The target was phosphoribosyl-AMP cyclohydrolase.

Target sequence: MFDTASLKYDANGLIPAIAQDHQSGEVLMMAWMNAEAVRQTLDSGRVTYWSRSRQGFWVKGESSGHVQKLVELRVDCDRDCLLLLVDQTGPACHTNRRSCFYTAIREGQEVVIMAPQNPSA

Starting nanobody, numbered sequentially along the chain: QVQLVESGGGSVQAGGSLRLSCAASGSLSSFKELAWFRQAPGKGREGVAVIYKNTYYGDAVKGRFTISQDNAKNTLYLQMNSLKPEDTAMYYCAATEYTDDDYGDDLEGSMDYWGQGTQVTVSS

The two are predicted to dock like this:
Amino acid sequence: MFDTASLKYDANGLIPAIAQDHQSGEVLMMAWMNAEAVRQTLDSGRVTYWSRSRQGFWVKGESSGHVQKLVELRVDCDRDCLLLLVDQTGPACHTNRRSCFYTAIREGQEVVIMAPQNPSA
Amino acid sequence: QVQLVESGGGSVQAGGSLRLSCAASGSLSSFKELAWFRQAPGKGREGVAVIYKNTYYGDAVKGRFTISQDNAKNTLYLQMNSLKPEDTAMYYCAATEYTDDDYGDDLEGSMDYWGQGTQVTVSS
């Protein structure tokens, strides 16, 4: 059985987790987990993050409906970062965009590269 | 159309206390989250205290500040004790009626309503 204590958490007991669309390979967002959030994610198959600003668990999509179903959790070579392959319902970003990484820096300028999804689409 | 108005700011010597008030034009009990933020000169705005399911405080103020609400008076409070010069900032109250978990750790971005702020100045 995988032991969540085998991961390398930072001084605040947190590990970064990157969510990636399991089919398209698109990186959707990054957030933080403590050991219990990792355990809940593996046990439920629903991605659970830790909210630093609210000091509490955050089950992605619980209020918005934009859930992340875990397909696979991968540990990086230093064991201090996670990659979550997810089945993302709808937009991952509060801006109604599929990905939170919707602003690029191109030729020294900020460029919005992704439009918000239409609510009726 | 909720309006939030802060009061109780002012100047105080280090070690002193102040109590900030935030009066709401609507019912405070309708909000899912209530918070105080502060912004020191030249710095970003930071969360100080939040009431969600529980109360949480920023590390710099934990044990010295207390957030509370009085729903009968439609008022949010911030009791500030043992004030330090680094507490000097513009203090804002904020609230939201609906917690959109897509905001994640972005507490500031999740707030729908903001006050205009009240200045607190702590002299050494």

All structures and binding outcomes here were computed, not measured.

## Positions 102, 103 and 105

The first variant combined p.Asp102Phe, p.Tyr103Leu and p.Asp105Glu in CDR3 and was predicted to destabilize the complex. Originally, Asp102 formed a salt bridge with target Lys60, Asp105 formed one with target Arg52, and Tyr103 rested against target His94. The variant had no reliable pose, so no single swap could be blamed.

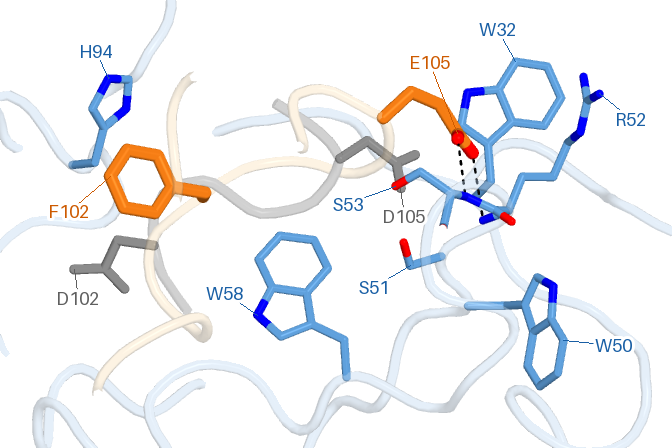
Swaps p.Asp105Glu and p.Asp102Phe near target Arg52, Trp58 and His94, with old side chains gray, new ones orange and target residues blue. The close-ups each come from a single predicted structure, whose polar contacts are dashed; the text goes by what most predictions agree on, which may be fewer bonds.

## The CDR3 aspartates

With p.Asp101Asn, p.Asp102Trp and p.Asp105Asn, predicted affinity fell. Asp101 had hydrogen-bonded along the target loop from Gly61 to Ser64. Removing three negative charges beside a surface rich in lysine and arginine may have been costly, but no dependable pose emerged to show it.

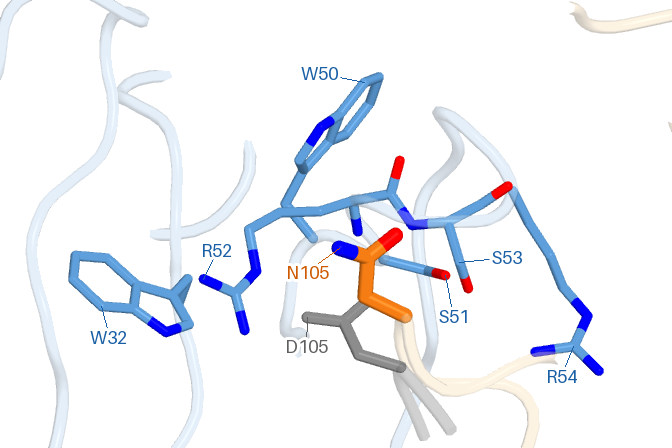
Swap p.Asp105Asn, laid onto the earlier pose, near target Ser51, Arg52 and Ser53.

## Positions 56, 101 and 104

Together, p.Tyr56Ser, p.Asp101Ile and p.Gly104Trp were expected to hurt. In the current lead, CDR2's Tyr56 lay against target Arg54 and Gln55, and Gly104's backbone bonded to that arginine. Isoleucine could not reproduce Asp101's side-chain hydrogen bonds, though the variant's placement was too uncertain to establish a cause.

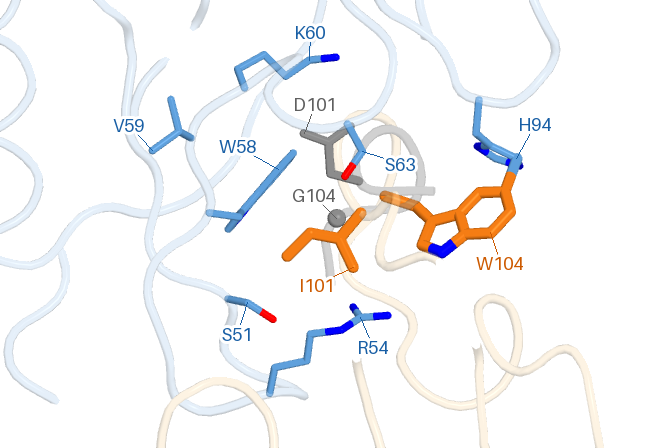
Swaps p.Asp101Ile and p.Gly104Trp near target Arg54, Trp58 and Ser63.

## Two rings in CDR3

Pairing p.Asp101Tyr with p.Gly104His lowered predicted affinity. Both put rings where small residues had made hydrogen bonds to the target. No convincing pose formed, and their effects could not be separated.

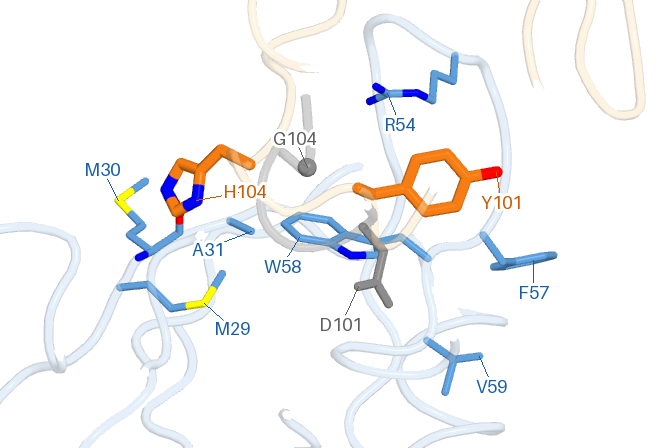
Swaps p.Asp101Tyr and p.Gly104His near target Arg54, Phe57 and Trp58.

## Tryptophan at 52

The CDR2 swap p.Tyr52Trp left predicted affinity about the same. The larger ring kept tyrosine's contact with target Arg54 and also reached target Gly56, but binder Asp101 lost its hydrogen bonds to target Ser63. Gain and loss may have cancelled, and the swap was not kept.

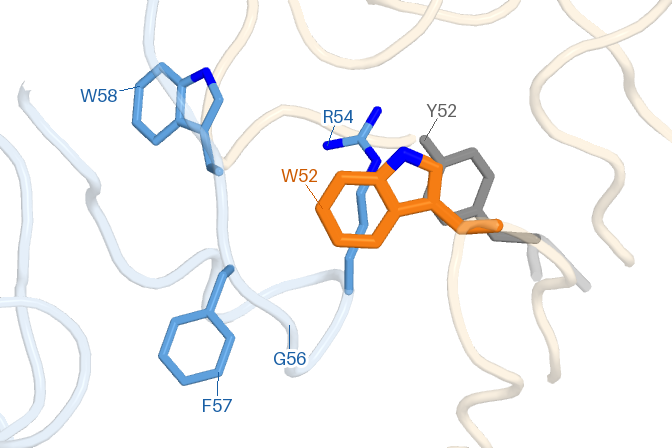
Swap p.Tyr52Trp beside target Arg54 and Gly56.

## Three polar replacements

A variant carrying p.Tyr56Gln, p.Thr99Asn and p.Asp101Thr was predicted to destabilize the complex. The binder's Thr99 and Asp101 had both bonded to target Ser63. Polar replacements were not enough to preserve a trustworthy pose, and the starting design remained the current lead.

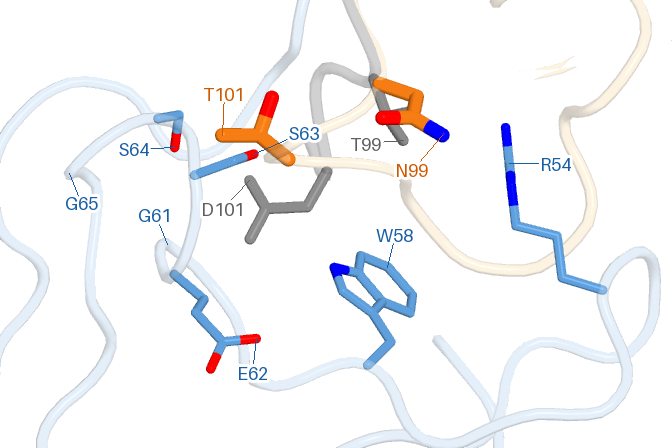
Swaps p.Asp101Thr and p.Thr99Asn, laid onto the earlier pose, near target Glu62, Ser63 and Ser64.

## Threonine at 56

On its own, p.Tyr56Thr was expected to help. Threonine kept tyrosine's contacts with target Arg54 and Gln55 and added a hydrogen bond to the Arg54 backbone, plausibly because its short side chain held a hydroxyl at the right distance. Binder Asp102 also gained contact with target His66. This variant became the current lead.

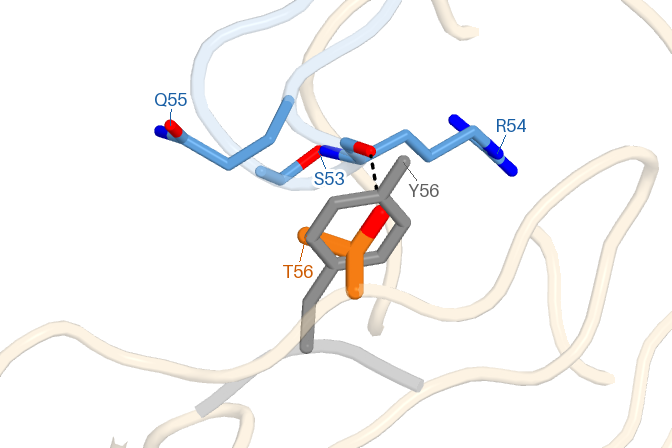
Swap p.Tyr56Thr beside target Ser53, Arg54 and Gln55.

## Charge reversal at 105

Predicted affinity fell sharply with p.Asp105Arg. Aspartate had paired with target Arg52 and hydrogen-bonded across target residues 51 to 53. In that arrangement, arginine would presumably have faced a like charge, and the variant found no reliable pose.

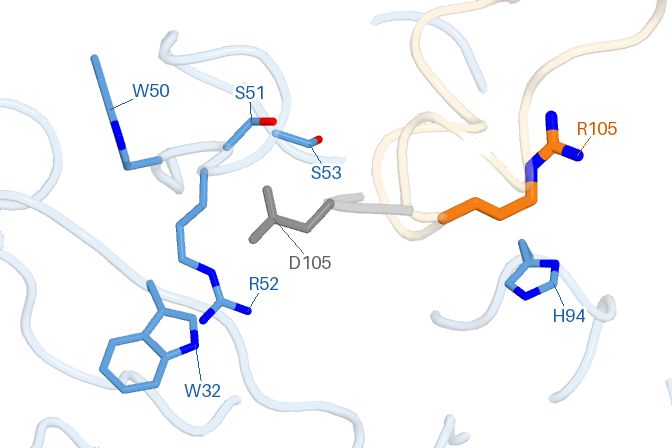
Swap p.Asp105Arg, laid onto the earlier pose, near target Ser51, Arg52 and Ser53.

## Positions 98 and 104

The combination of p.Tyr98Leu and p.Gly104His was expected to hurt. Binder Tyr98 had only grazed target Ser63 and Ser64, while Gly104 bonded to target Arg54. The pose was again uncertain. Every variant replacing Gly104 had fared poorly, suggesting little room there, although each carried other swaps.

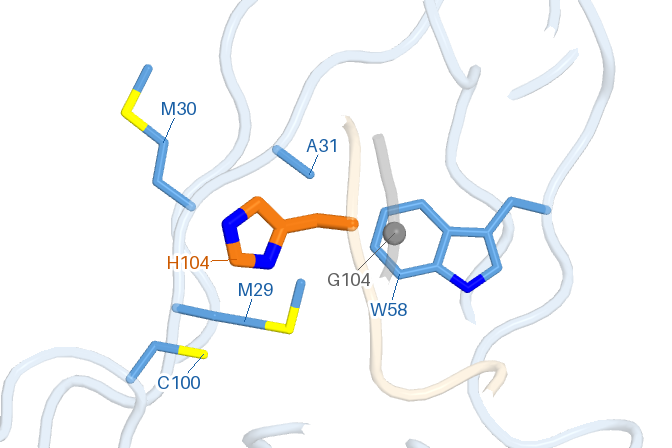
Swap p.Gly104His near target Met29, Met30 and Trp58.

## Positions 52, 99 and 105

Combining p.Tyr52Trp, p.Thr99Asn and p.Asp105Arg was predicted to stabilize the complex, and all three entered the current lead. The pose shifted. Arg105 gave up aspartate's partners, settled against target His94 and bonded through its backbone to target Arg54. Trp52 covered target Arg54 and Gly56, while Asn99 lost threonine's bond to target Ser63 and held no steady contact.

Elsewhere, binder Leu107 gained a backbone bond to target Ser53, and Asp101 left target Trp58. The shift may explain why an arginine so damaging alone was now accommodated.

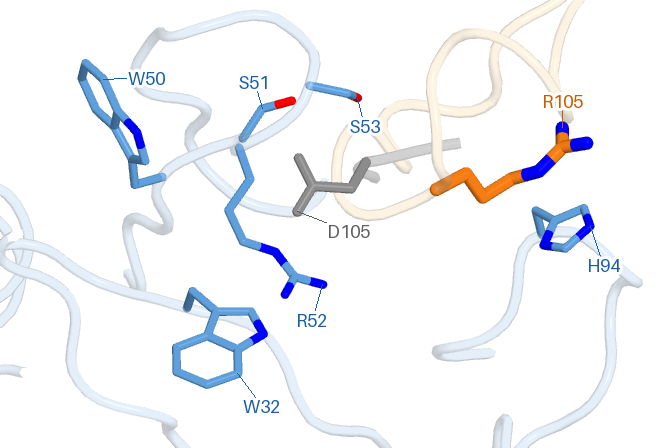
Swap p.Asp105Arg near target Arg52, Ser53 and His94.

## Aromatics around target Arg54

The swaps p.Trp52Phe, p.Tyr103Phe and p.Ser110Tyr were predicted to destabilize the complex severely. All three original residues had touched target Arg54, Ser110 through a hydrogen bond. Altering that many of its partners may have disrupted the site, but without a credible pose this remained a guess.

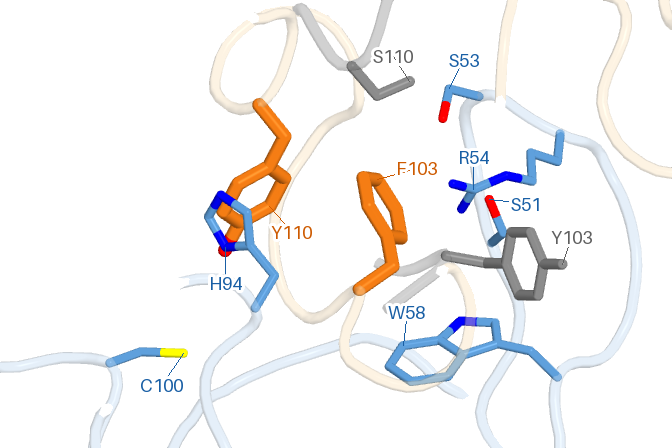
Swaps p.Tyr103Phe and p.Ser110Tyr near target Arg54, Trp58 and His94.

## Tyrosine at 102

Predicted affinity barely moved with p.Asp102Tyr. Aspartate had by then touched only target His94, whereas tyrosine also reached target Met29, Trp58 and Cys100. The contacts did not explain why this wider coverage brought no gain, and Asp102 stayed.

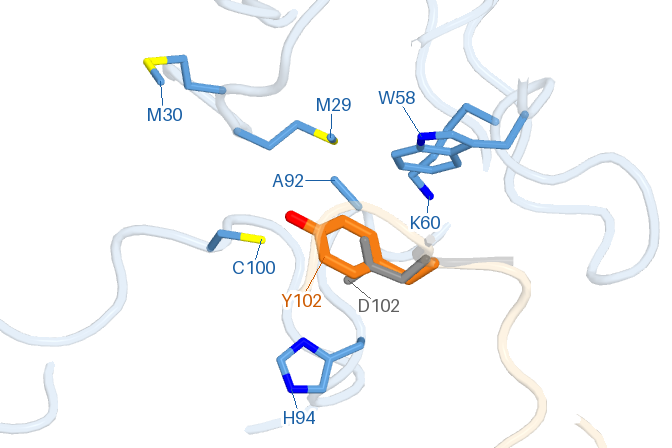
Swap p.Asp102Tyr among target Met29, Trp58, His94 and Cys100.

## Aspartate at 105

The reversion p.Arg105Asp was expected to hurt. Aspartate recovered its salt bridge with target Arg52 but lost arginine's contacts with target Arg54 and His94. With Trp52 and Asn99 present, those contacts appeared to be worth more, so Arg105 stayed.

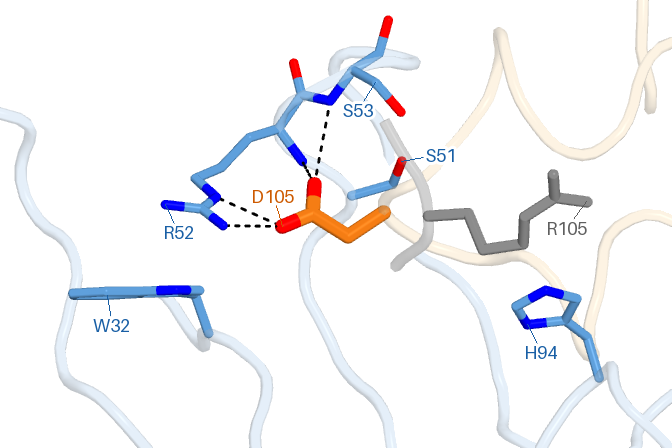
Swap p.Arg105Asp near target Arg52, Ser53 and His94.

## Positions 101 and 109

With p.Asp101Tyr and p.Gly109Lys, predicted affinity rose sharply, giving a new current lead. Asp101 had retained only a hydrogen bond to target Ser64. Tyrosine nestled against target Arg54, Trp58 and Glu62, hydrogen-bonding to the last two. Binder Val50 and Lys53 gained contacts with target Arg54 and Glu62, respectively.

Position 109 made no steady contact before or after, so Tyr101 seemed the likelier contributor, though neither swap was tested alone. Its earlier poor showing had come alongside His104, when Asp101 had far more bonds to lose.

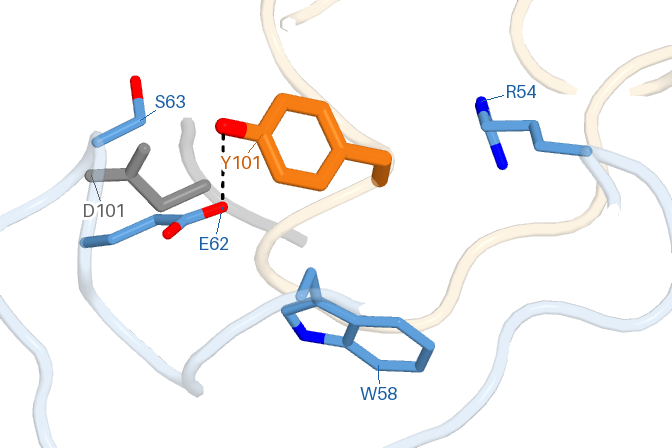
Swap p.Asp101Tyr, with the old binder laid onto the new pose, near target Arg54, Trp58 and Glu62.

## Glycine at 105

Predicted affinity dropped steeply with p.Arg105Gly. Arginine had both leaned on and hydrogen-bonded to target His94, while glycine only brushed target Arg52 and Ser53. The pose shifted, and binder Val50, Lys53 and Asn99 lost contacts as others formed. The long side chain had probably helped hold CDR3 in place.

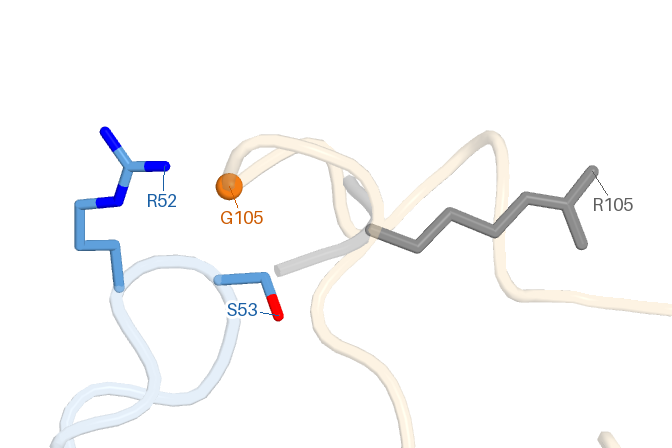
Swap p.Arg105Gly, with the old binder laid onto the new pose, near target Arg52 and Ser53.

## What the target wanted

The best design carried p.Tyr52Trp, p.Tyr56Thr, p.Thr99Asn, p.Asp101Tyr, p.Asp105Arg and p.Gly109Lys. Its interface was confidently modelled, and its predicted affinity was far above the start.

Final sequence: QVQLVESGGGSVQAGGSLRLSCAASGSLSSFKELAWFRQAPGKGREGVAVIWKNTTYGDAVKGRFTISQDNAKNTLYLQMNSLKPEDTAMYYCAATEYNDYDYGRDLEKSMDYWGQGTQVTVSS

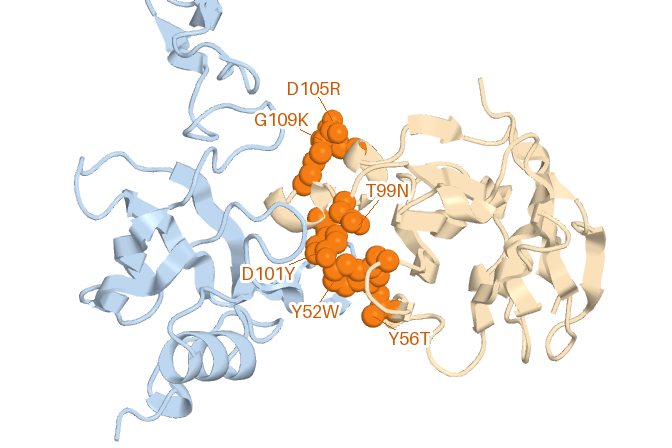
The final complex, with target pale blue, binder pale orange and changed side chains as orange spheres.

The predictions favored surrounding target Arg54 with an acid at binder position 33, aromatics at 52 and 101, aliphatic side chains at 50 and 107, and small hydroxyl residues at 56 and 110. The target's Gly61 to Ser64 loop took polar partners: Asn99, Asp102, Tyr101 and a salt bridge from Lys53 to Glu62. Target His94 was held by binder Tyr103 and Arg105.

They disfavored aspartate or glycine at 105 in this setting, arginine there without its companion swaps and, less certainly, bulk at 104 or 110. Above all, they favored judging each side chain in its current pose, since neither extra contacts nor a restored salt bridge guaranteed a gain.